Scientist: This site on bacterial precorrin-4 C(11)-methyltransferase offers a strand with backbone groups available for hydrogen bonding, beside a helix, with charged and nonpolar side chains close together. How does a binder satisfy both kinds of chemistry at once?

The target sequence is: MSSTEKVIFVGAGPGDPELITVKGLKAINQADLIIYAGSLVPPELFEHSKARDVIDSSNLTLEQTNEMMVKAFGQGRSVVRVHTGDPSIFGTIHEQTRLLSKQGIPFEIIPGVTSAFAAAARANISFTLPEVSQTLIITRSSGRTKVPQDQSLTRLASTGSSMAVYLSAGLAKKVQADLLEGGMKEDTKVIIGWKIGWDGEEIIETNLKDLAQTVENRKIKGQAVFLILPSGDNEKRSKLYDPCFSHGFRKNDTY

The starting design, an 87-residue minibinder, is: GGKVEMEVELEEFPDLKIHMELERKDLEGGGVKYVFRFKVHRKDDPDKELHFQYLYWAKKSTPKILKEATEDVLERLKDDLRIIFGN

A model of the two together, with the target as the first chain:
Amino acid sequence: MSSTEKVIFVGAGPGDPELITVKGLKAINQADLIIYAGSLVPPELFEHSKARDVIDSSNLTLEQTNEMMVKAFGQGRSVVRVHTGDPSIFGTIHEQTRLLSKQGIPFEIIPGVTSAFAAAARANISFTLPEVSQTLIITRSSGRTKVPQDQSLTRLASTGSSMAVYLSAGLAKKVQADLLEGGMKEDTKVIIGWKIGWDGEEIIETNLKDLAQTVENRKIKGQAVFLILPSGDNEKRSKLYDPCFSHGFRKNDTY
Amino acid sequence: GGKVEMEVELEEFPDLKIHMELERKDLEGGGVKYVFRFKVHRKDDPDKELHFQYLYWAKKSTPKILKEATEDVLERLKDDLRIIFGN
């Protein structure tokens, strides 16, 4: 296994060091240069690292980070770039890999546990429920970063799908208003995953009509994902649990 | 060992405040690992702090080796600061 043949991007998970993948941790432990976003990645991940250089990119530009990686790679050093959660979810992975590709530098992306999945596990919920929703939408509200009009929360709400809304703690009023405008019920269950994987982690149950007020009352400014759950309960059974369907067909049939 | 903290001034970067923490760790198989941690910010922008960590391994700890480790690490820091600040 040669970590000098490509730049390795690692999804670190939402914060809990134990939610990193085995492959991701191995890559970190074999790296000579580690670049990570400091406030979003726990330093405990680097406890057994032998990296000569560990750089916090929180206050660096994409171009500065790319230059550091390219220089180290050209020196024959193993380079690991650590991202919170999963690199494919609302990060800059496309821009970073495009720059590396233009420079002829191969790369590998190791996935991570995105915060919505960690929040769902902590809340004991499922995004999919037979006959309710077989779709999970991962999205964000339009703020400083624009969202395409056809992907607005209002339009997405009309699908009746489960949703994970990222990067919107400061936009809770807009999220609530847009989803209601799109036809979601006021009593739609909402789970707020706050600081998932970190000290002070909270799972907060509320409903759509109270979302903005809940965020304001709790003074949630960031590190929150909103899980929007149509129907709001798990009382419906899958066909696999139906006694007539799951085993022996029609066990309780009366004649 | 304990940790040593100090402010560092680099002539190449007169506009930066640089804080260094040095920690020595003895290794079970013999030898030593020096851990250098830097907090760096522009004097006119103290809220945007940069963080760097550099390791240096040696077979033993002597004043001469510590001096060599410090010089090596400061060159690595300067290389990174040149990328960031364009010097």

Colleague: All structures and binding effects here are computed, not measured. In the starting model, the binder's fourth strand pairs with the target, its His51, Gln53 and Leu55 making backbone hydrogen bonds to target Asp56, Val54 and Arg52. The binder's first helix lies alongside and reaches the target helix around Met68.

Scientist: That design is the current lead, then. What is the expected binding outcome of D80E, in the binder's first helix?

Colleague: Probably unchanged binding. Binder Asp80 sits near the like charge of target Asp53. The longer glutamate reaches target Ile55 and Met68 but stays close to Asp53, so any repulsion likely persists. The mutation is not kept.

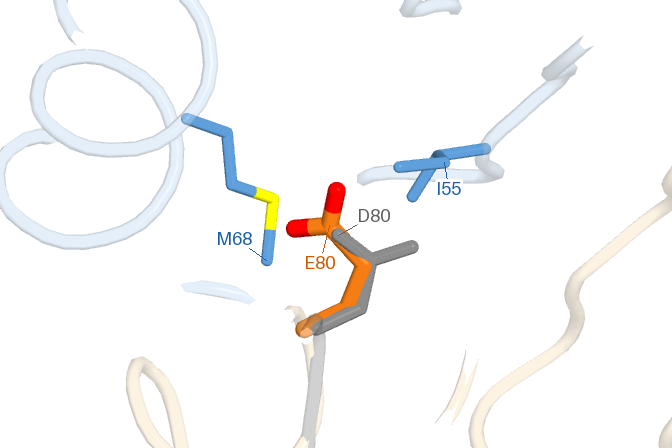
D80E with target Ile55 and Met68, showing the old side chain in gray, the new one in orange and target residues in blue. Here and below, any dashes link polar atoms that lie close in one sampled model; a bond that most other predictions lack is treated as absent in the text.

Scientist: Verdict on R76E, a turn earlier in that helix?

Colleague: Predicted to be strongly detrimental. Binder Arg76 forms a salt bridge with target Asp53 and hydrogen bonds to the backbone of target Arg52, despite their shared positive charge. With glutamate, the candidate has no reliable placement on the target. An acid can supply neither interaction, which plausibly explains the loss.

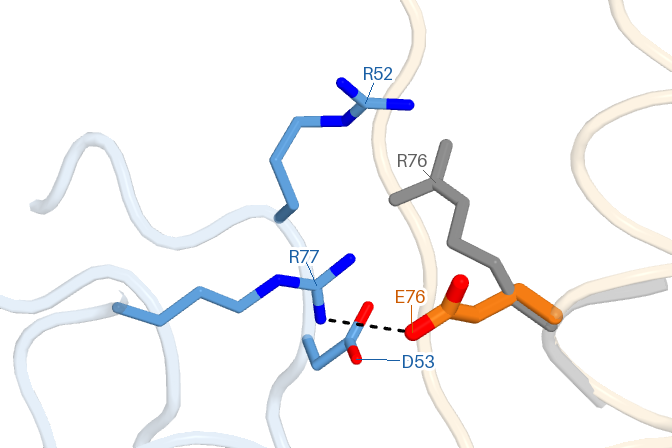
R76E with target Arg52, Asp53 and Arg77.

Scientist: Is R76D deleterious to binding of the target?

Colleague: Yes, severely so in the prediction. Aspartate makes a salt bridge with target Arg52, but gives up the backbone hydrogen bond and puts negative charge near target Asp53. Pairing with the other charge of this adjacent pair appears to be a poor trade.

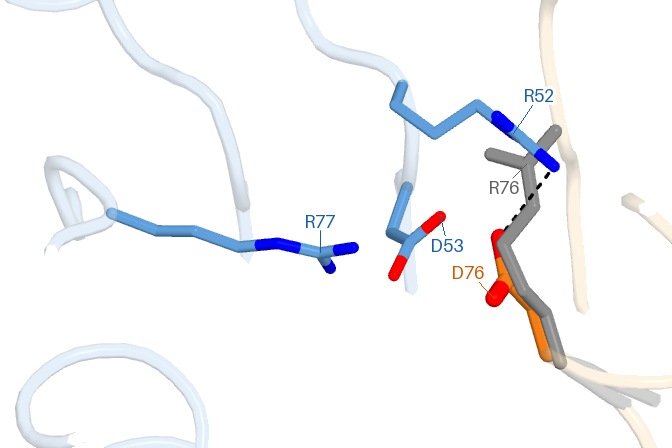
R76D with target Arg52, Asp53 and Arg77.

Scientist: What is the expected binding outcome of R76T?

Colleague: Probably greatly diminished binding, and the modelled complex is too uncertain to read. Threonine is short and neutral, which suggests that losing arginine's bonds to target Arg52 and Asp53 is costly even without an added negative charge.

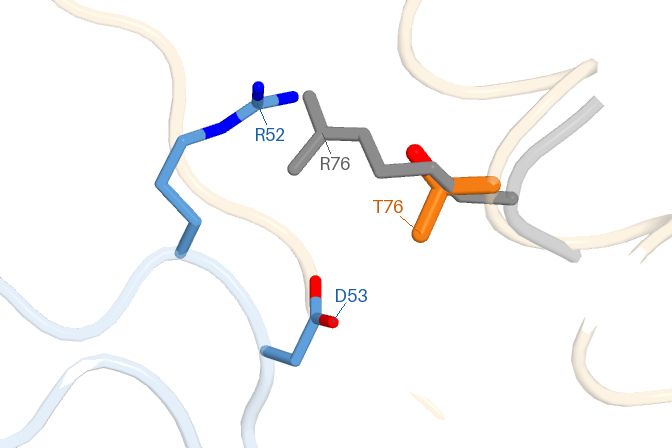
R76T with target Arg52 and Asp53.

Scientist: Verdict on E49A, in the loop before the binder's fourth strand?

Colleague: Neutral, by prediction. Binder Glu49 hydrogen bonds to target Asn59 through its backbone, and alanine does the same, so the side chain seems to contribute little. The current lead stays as it is.

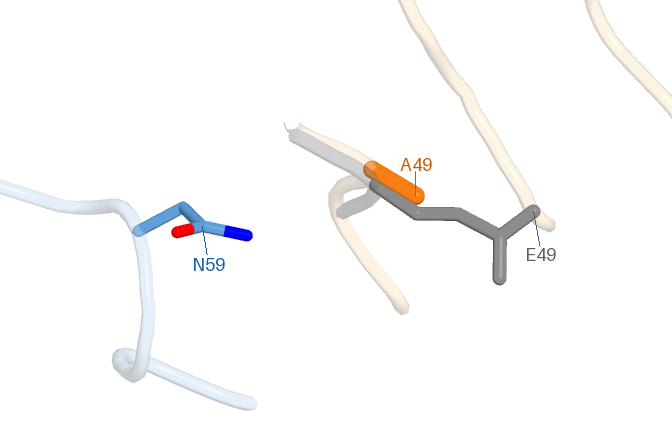
E49A with target Asn59.

Scientist: Is I83N, in the binder's first helix, deleterious to binding?

Colleague: Yes, it is predicted to be highly deleterious. Binder Ile83 rests against Glu67 and Met68 on the target helix, while the asparagine candidate finds no dependable position. A polar amide is probably a poor partner for methionine and the carbon stem of glutamate.

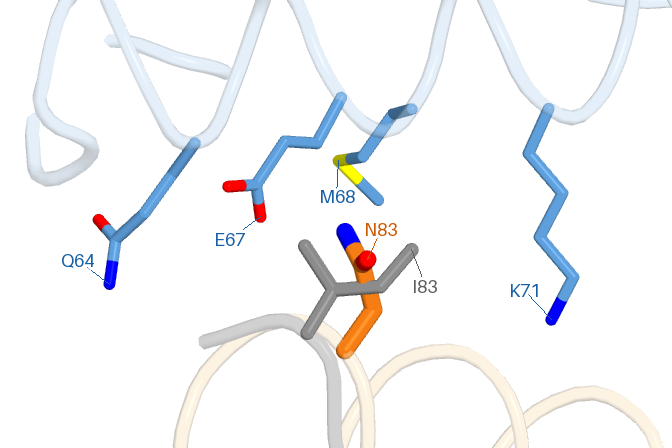
I83N with target Gln64, Glu67, Met68 and Lys71.

Scientist: What is the expected binding outcome of R76Y?

Colleague: Probably diminished binding. Tyrosine lies against target Arg52, but the backbone hydrogen bond and the salt bridge to target Asp53 are gone. Binder His51 also stops packing against target Asp56. The ring's contact may explain why this costs less than the acids or threonine.

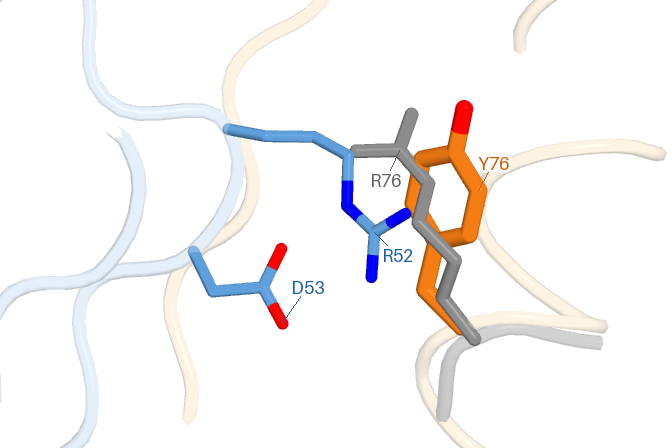
R76Y with target Arg52 and Asp53.

Scientist: Verdict on I83Y?

Colleague: Strongly detrimental, as computed. No trustworthy arrangement emerges, so tyrosine's contacts are unknown. Its large ring may not fit where isoleucine meets target Glu67 and Met68.

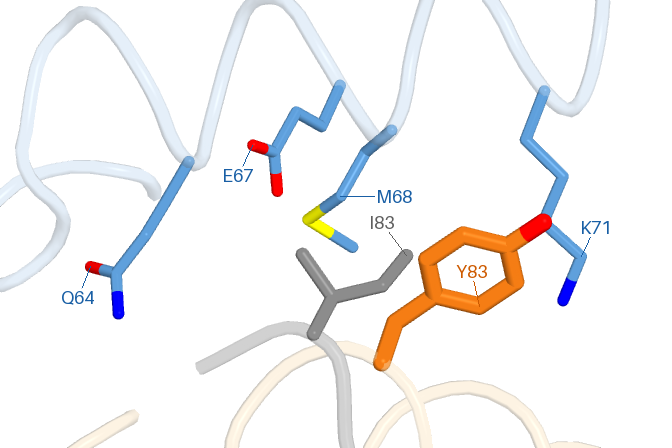
I83Y with target Gln64, Glu67, Met68 and Lys71.

Scientist: Is I84V, at the next helix position, deleterious to binding?

Colleague: No, it is predicted to be neutral. Binder Ile84 touches target Leu60 and Met68, and its backbone hydrogen bonds to target Gln64. Valine, one carbon smaller, loses Met68 but keeps the rest, while binder Asp72 gains a salt bridge with target Arg52. These changes may offset each other, and the current lead keeps isoleucine.

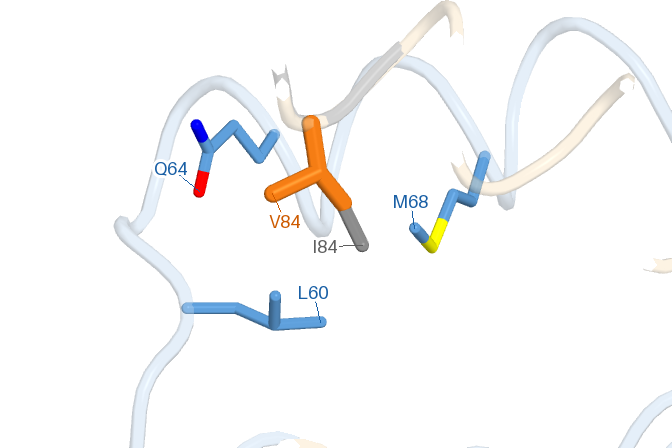
I84V with target Leu60, Gln64 and Met68.

Scientist: What is the expected binding outcome of I84Y?

Colleague: Probably much weaker binding, with no clear answer on how the candidate sits. The space by target Leu60 and Met68 accepts isoleucine or valine, so tyrosine's bulk or its polar hydroxyl is the likely problem.

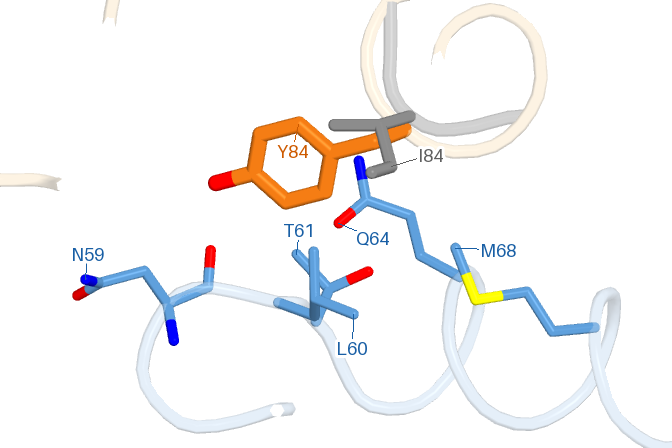
I84Y laid onto the earlier design's pose, with target Asn59, Leu60, Thr61, Gln64 and Met68.

Scientist: Verdict on I83R?

Colleague: Predicted to be very detrimental. Arginine could in principle pair with target Glu67, but there is no credible model of the complex to support that. A long, charged side chain presumably cannot replace isoleucine's compact nonpolar contact with target Met68.

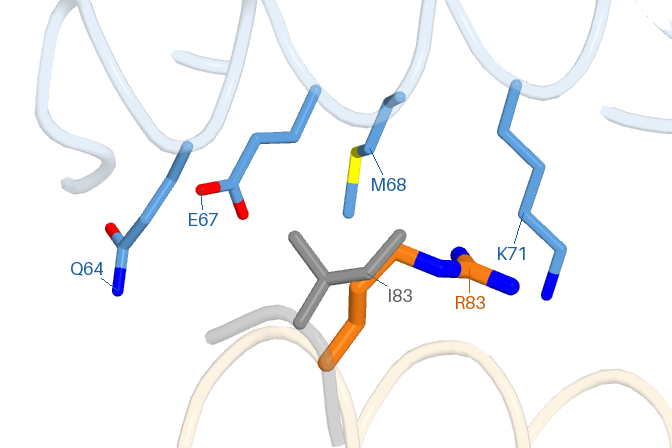
I83R with target Gln64, Glu67, Met68 and Lys71.

Scientist: Is Q53M, in the binder's fourth strand, deleterious to binding?

Colleague: No; it is predicted to be advantageous. Methionine keeps glutamine's backbone hydrogen bond with target Val54 and adds packing against that residue. Binder Trp57 also gains contact with target Arg52. A nonpolar side chain probably suits the valine across the strand pair better than an amide does. This candidate becomes the current lead.

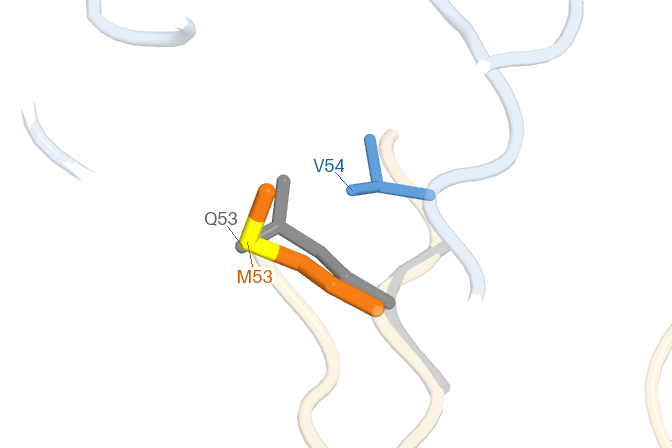
Q53M with target Val54.

Scientist: With that carried forward, what is the expected binding outcome of D72Y, in the binder's first helix?

Colleague: Probably sharply diminished binding. In the current lead, binder Asp72 forms a salt bridge with target Arg52, which tyrosine only grazes. Binder Arg76 also loses its hydrogen bond to the Arg52 backbone and ends up near the like charge of target Arg77. The acid may help organize this cluster of arginines.

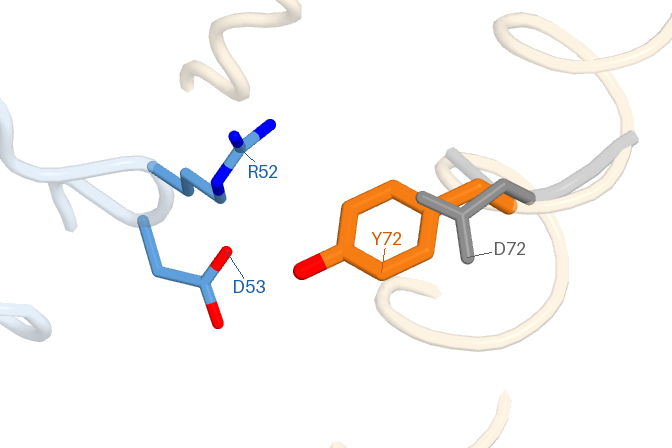
D72Y with target Arg52 and Asp53.

Scientist: Verdict on I83V?

Colleague: Detrimental, in the prediction. Valine still touches target Glu67 and Met68, and binder Leu50 and Asp80 even gain contacts with target Leu60 and Met68, respectively. The contacts do not explain the loss, though the smaller side chain may fill the space less well.

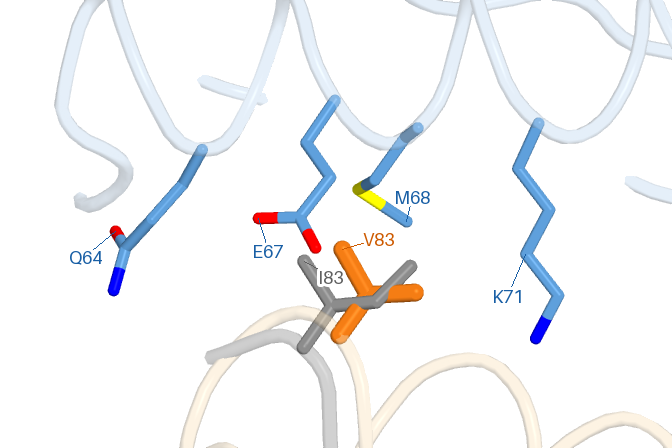
I83V with target Gln64, Glu67, Met68 and Lys71.

Scientist: Is W57F, in the binder's fourth strand, deleterious to binding?

Colleague: Yes, the computed loss is large. Binder Trp57 spreads across Lys50, Ala51 and Arg52 in a target loop, whereas phenylalanine reaches only Lys50. Covering this loop seems to take the breadth of the indole ring.

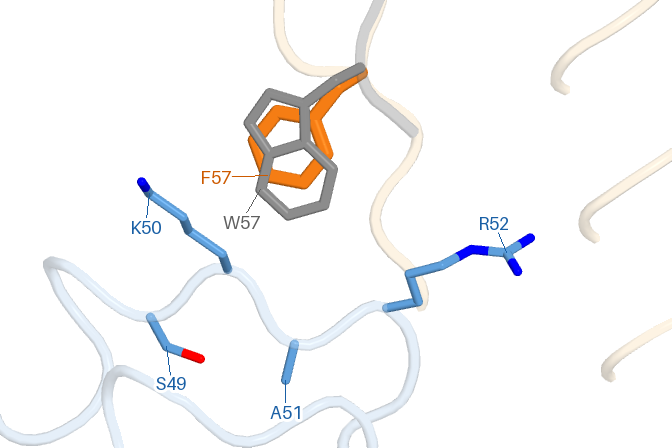
W57F with target Ser49, Lys50, Ala51 and Arg52.

Scientist: What is the expected binding outcome of F52M, on the same strand?

Colleague: Probably improved binding. Like phenylalanine, methionine lies against target Ile55. The new contacts arise nearby: binder Tyr54 meets target Ile55, binder Leu55 packs against target Arg52, and binder Asp80 touches target Met68. A flexible chain in place of a rigid ring may let these neighbors settle closer. The mutation joins the current lead.

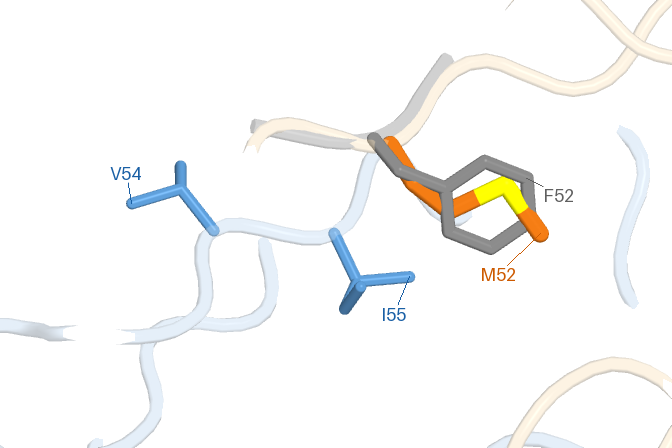
F52M with target Val54 and Ile55.

Scientist: Which design is best overall?

Colleague: Q53M+F52M, which is predicted to bind far better than the starting design and has a confidently modelled interface.

Its sequence is: GGKVEMEVELEEFPDLKIHMELERKDLEGGGVKYVFRFKVHRKDDPDKELHMMYLYWAKKSTPKILKEATEDVLERLKDDLRIIFGN

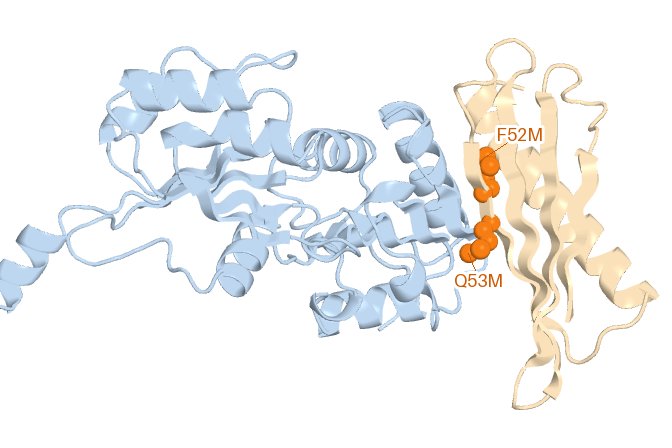
The whole final complex, with the target in pale blue, the binder in pale orange and the Q53M+F52M side chains as orange spheres.

Scientist: So what does this target want from a binder?

Colleague: The predictions favor a strand that pairs with the backbone of target Arg52, Val54 and Asp56. Along it, they prefer flexible, nonpolar methionines at binder positions 52 and 53, against target Ile55 and Val54, and a broad tryptophan at 57 over the adjoining loop. On the binder helix, they favor Asp72 and Arg76 to complement target Arg52 and Asp53, isoleucine at 83 against target Glu67 and Met68, and isoleucine or valine at 84 beside target Leu60.

Binder position 49 tolerates alanine, and 80 accepts either acid. The predictions argue against replacing binder Arg76 with an acid, threonine or tyrosine, putting tyrosine at 72 or 84, shrinking the ring at 57, or making 83 polar, charged, bulkier or even slightly smaller.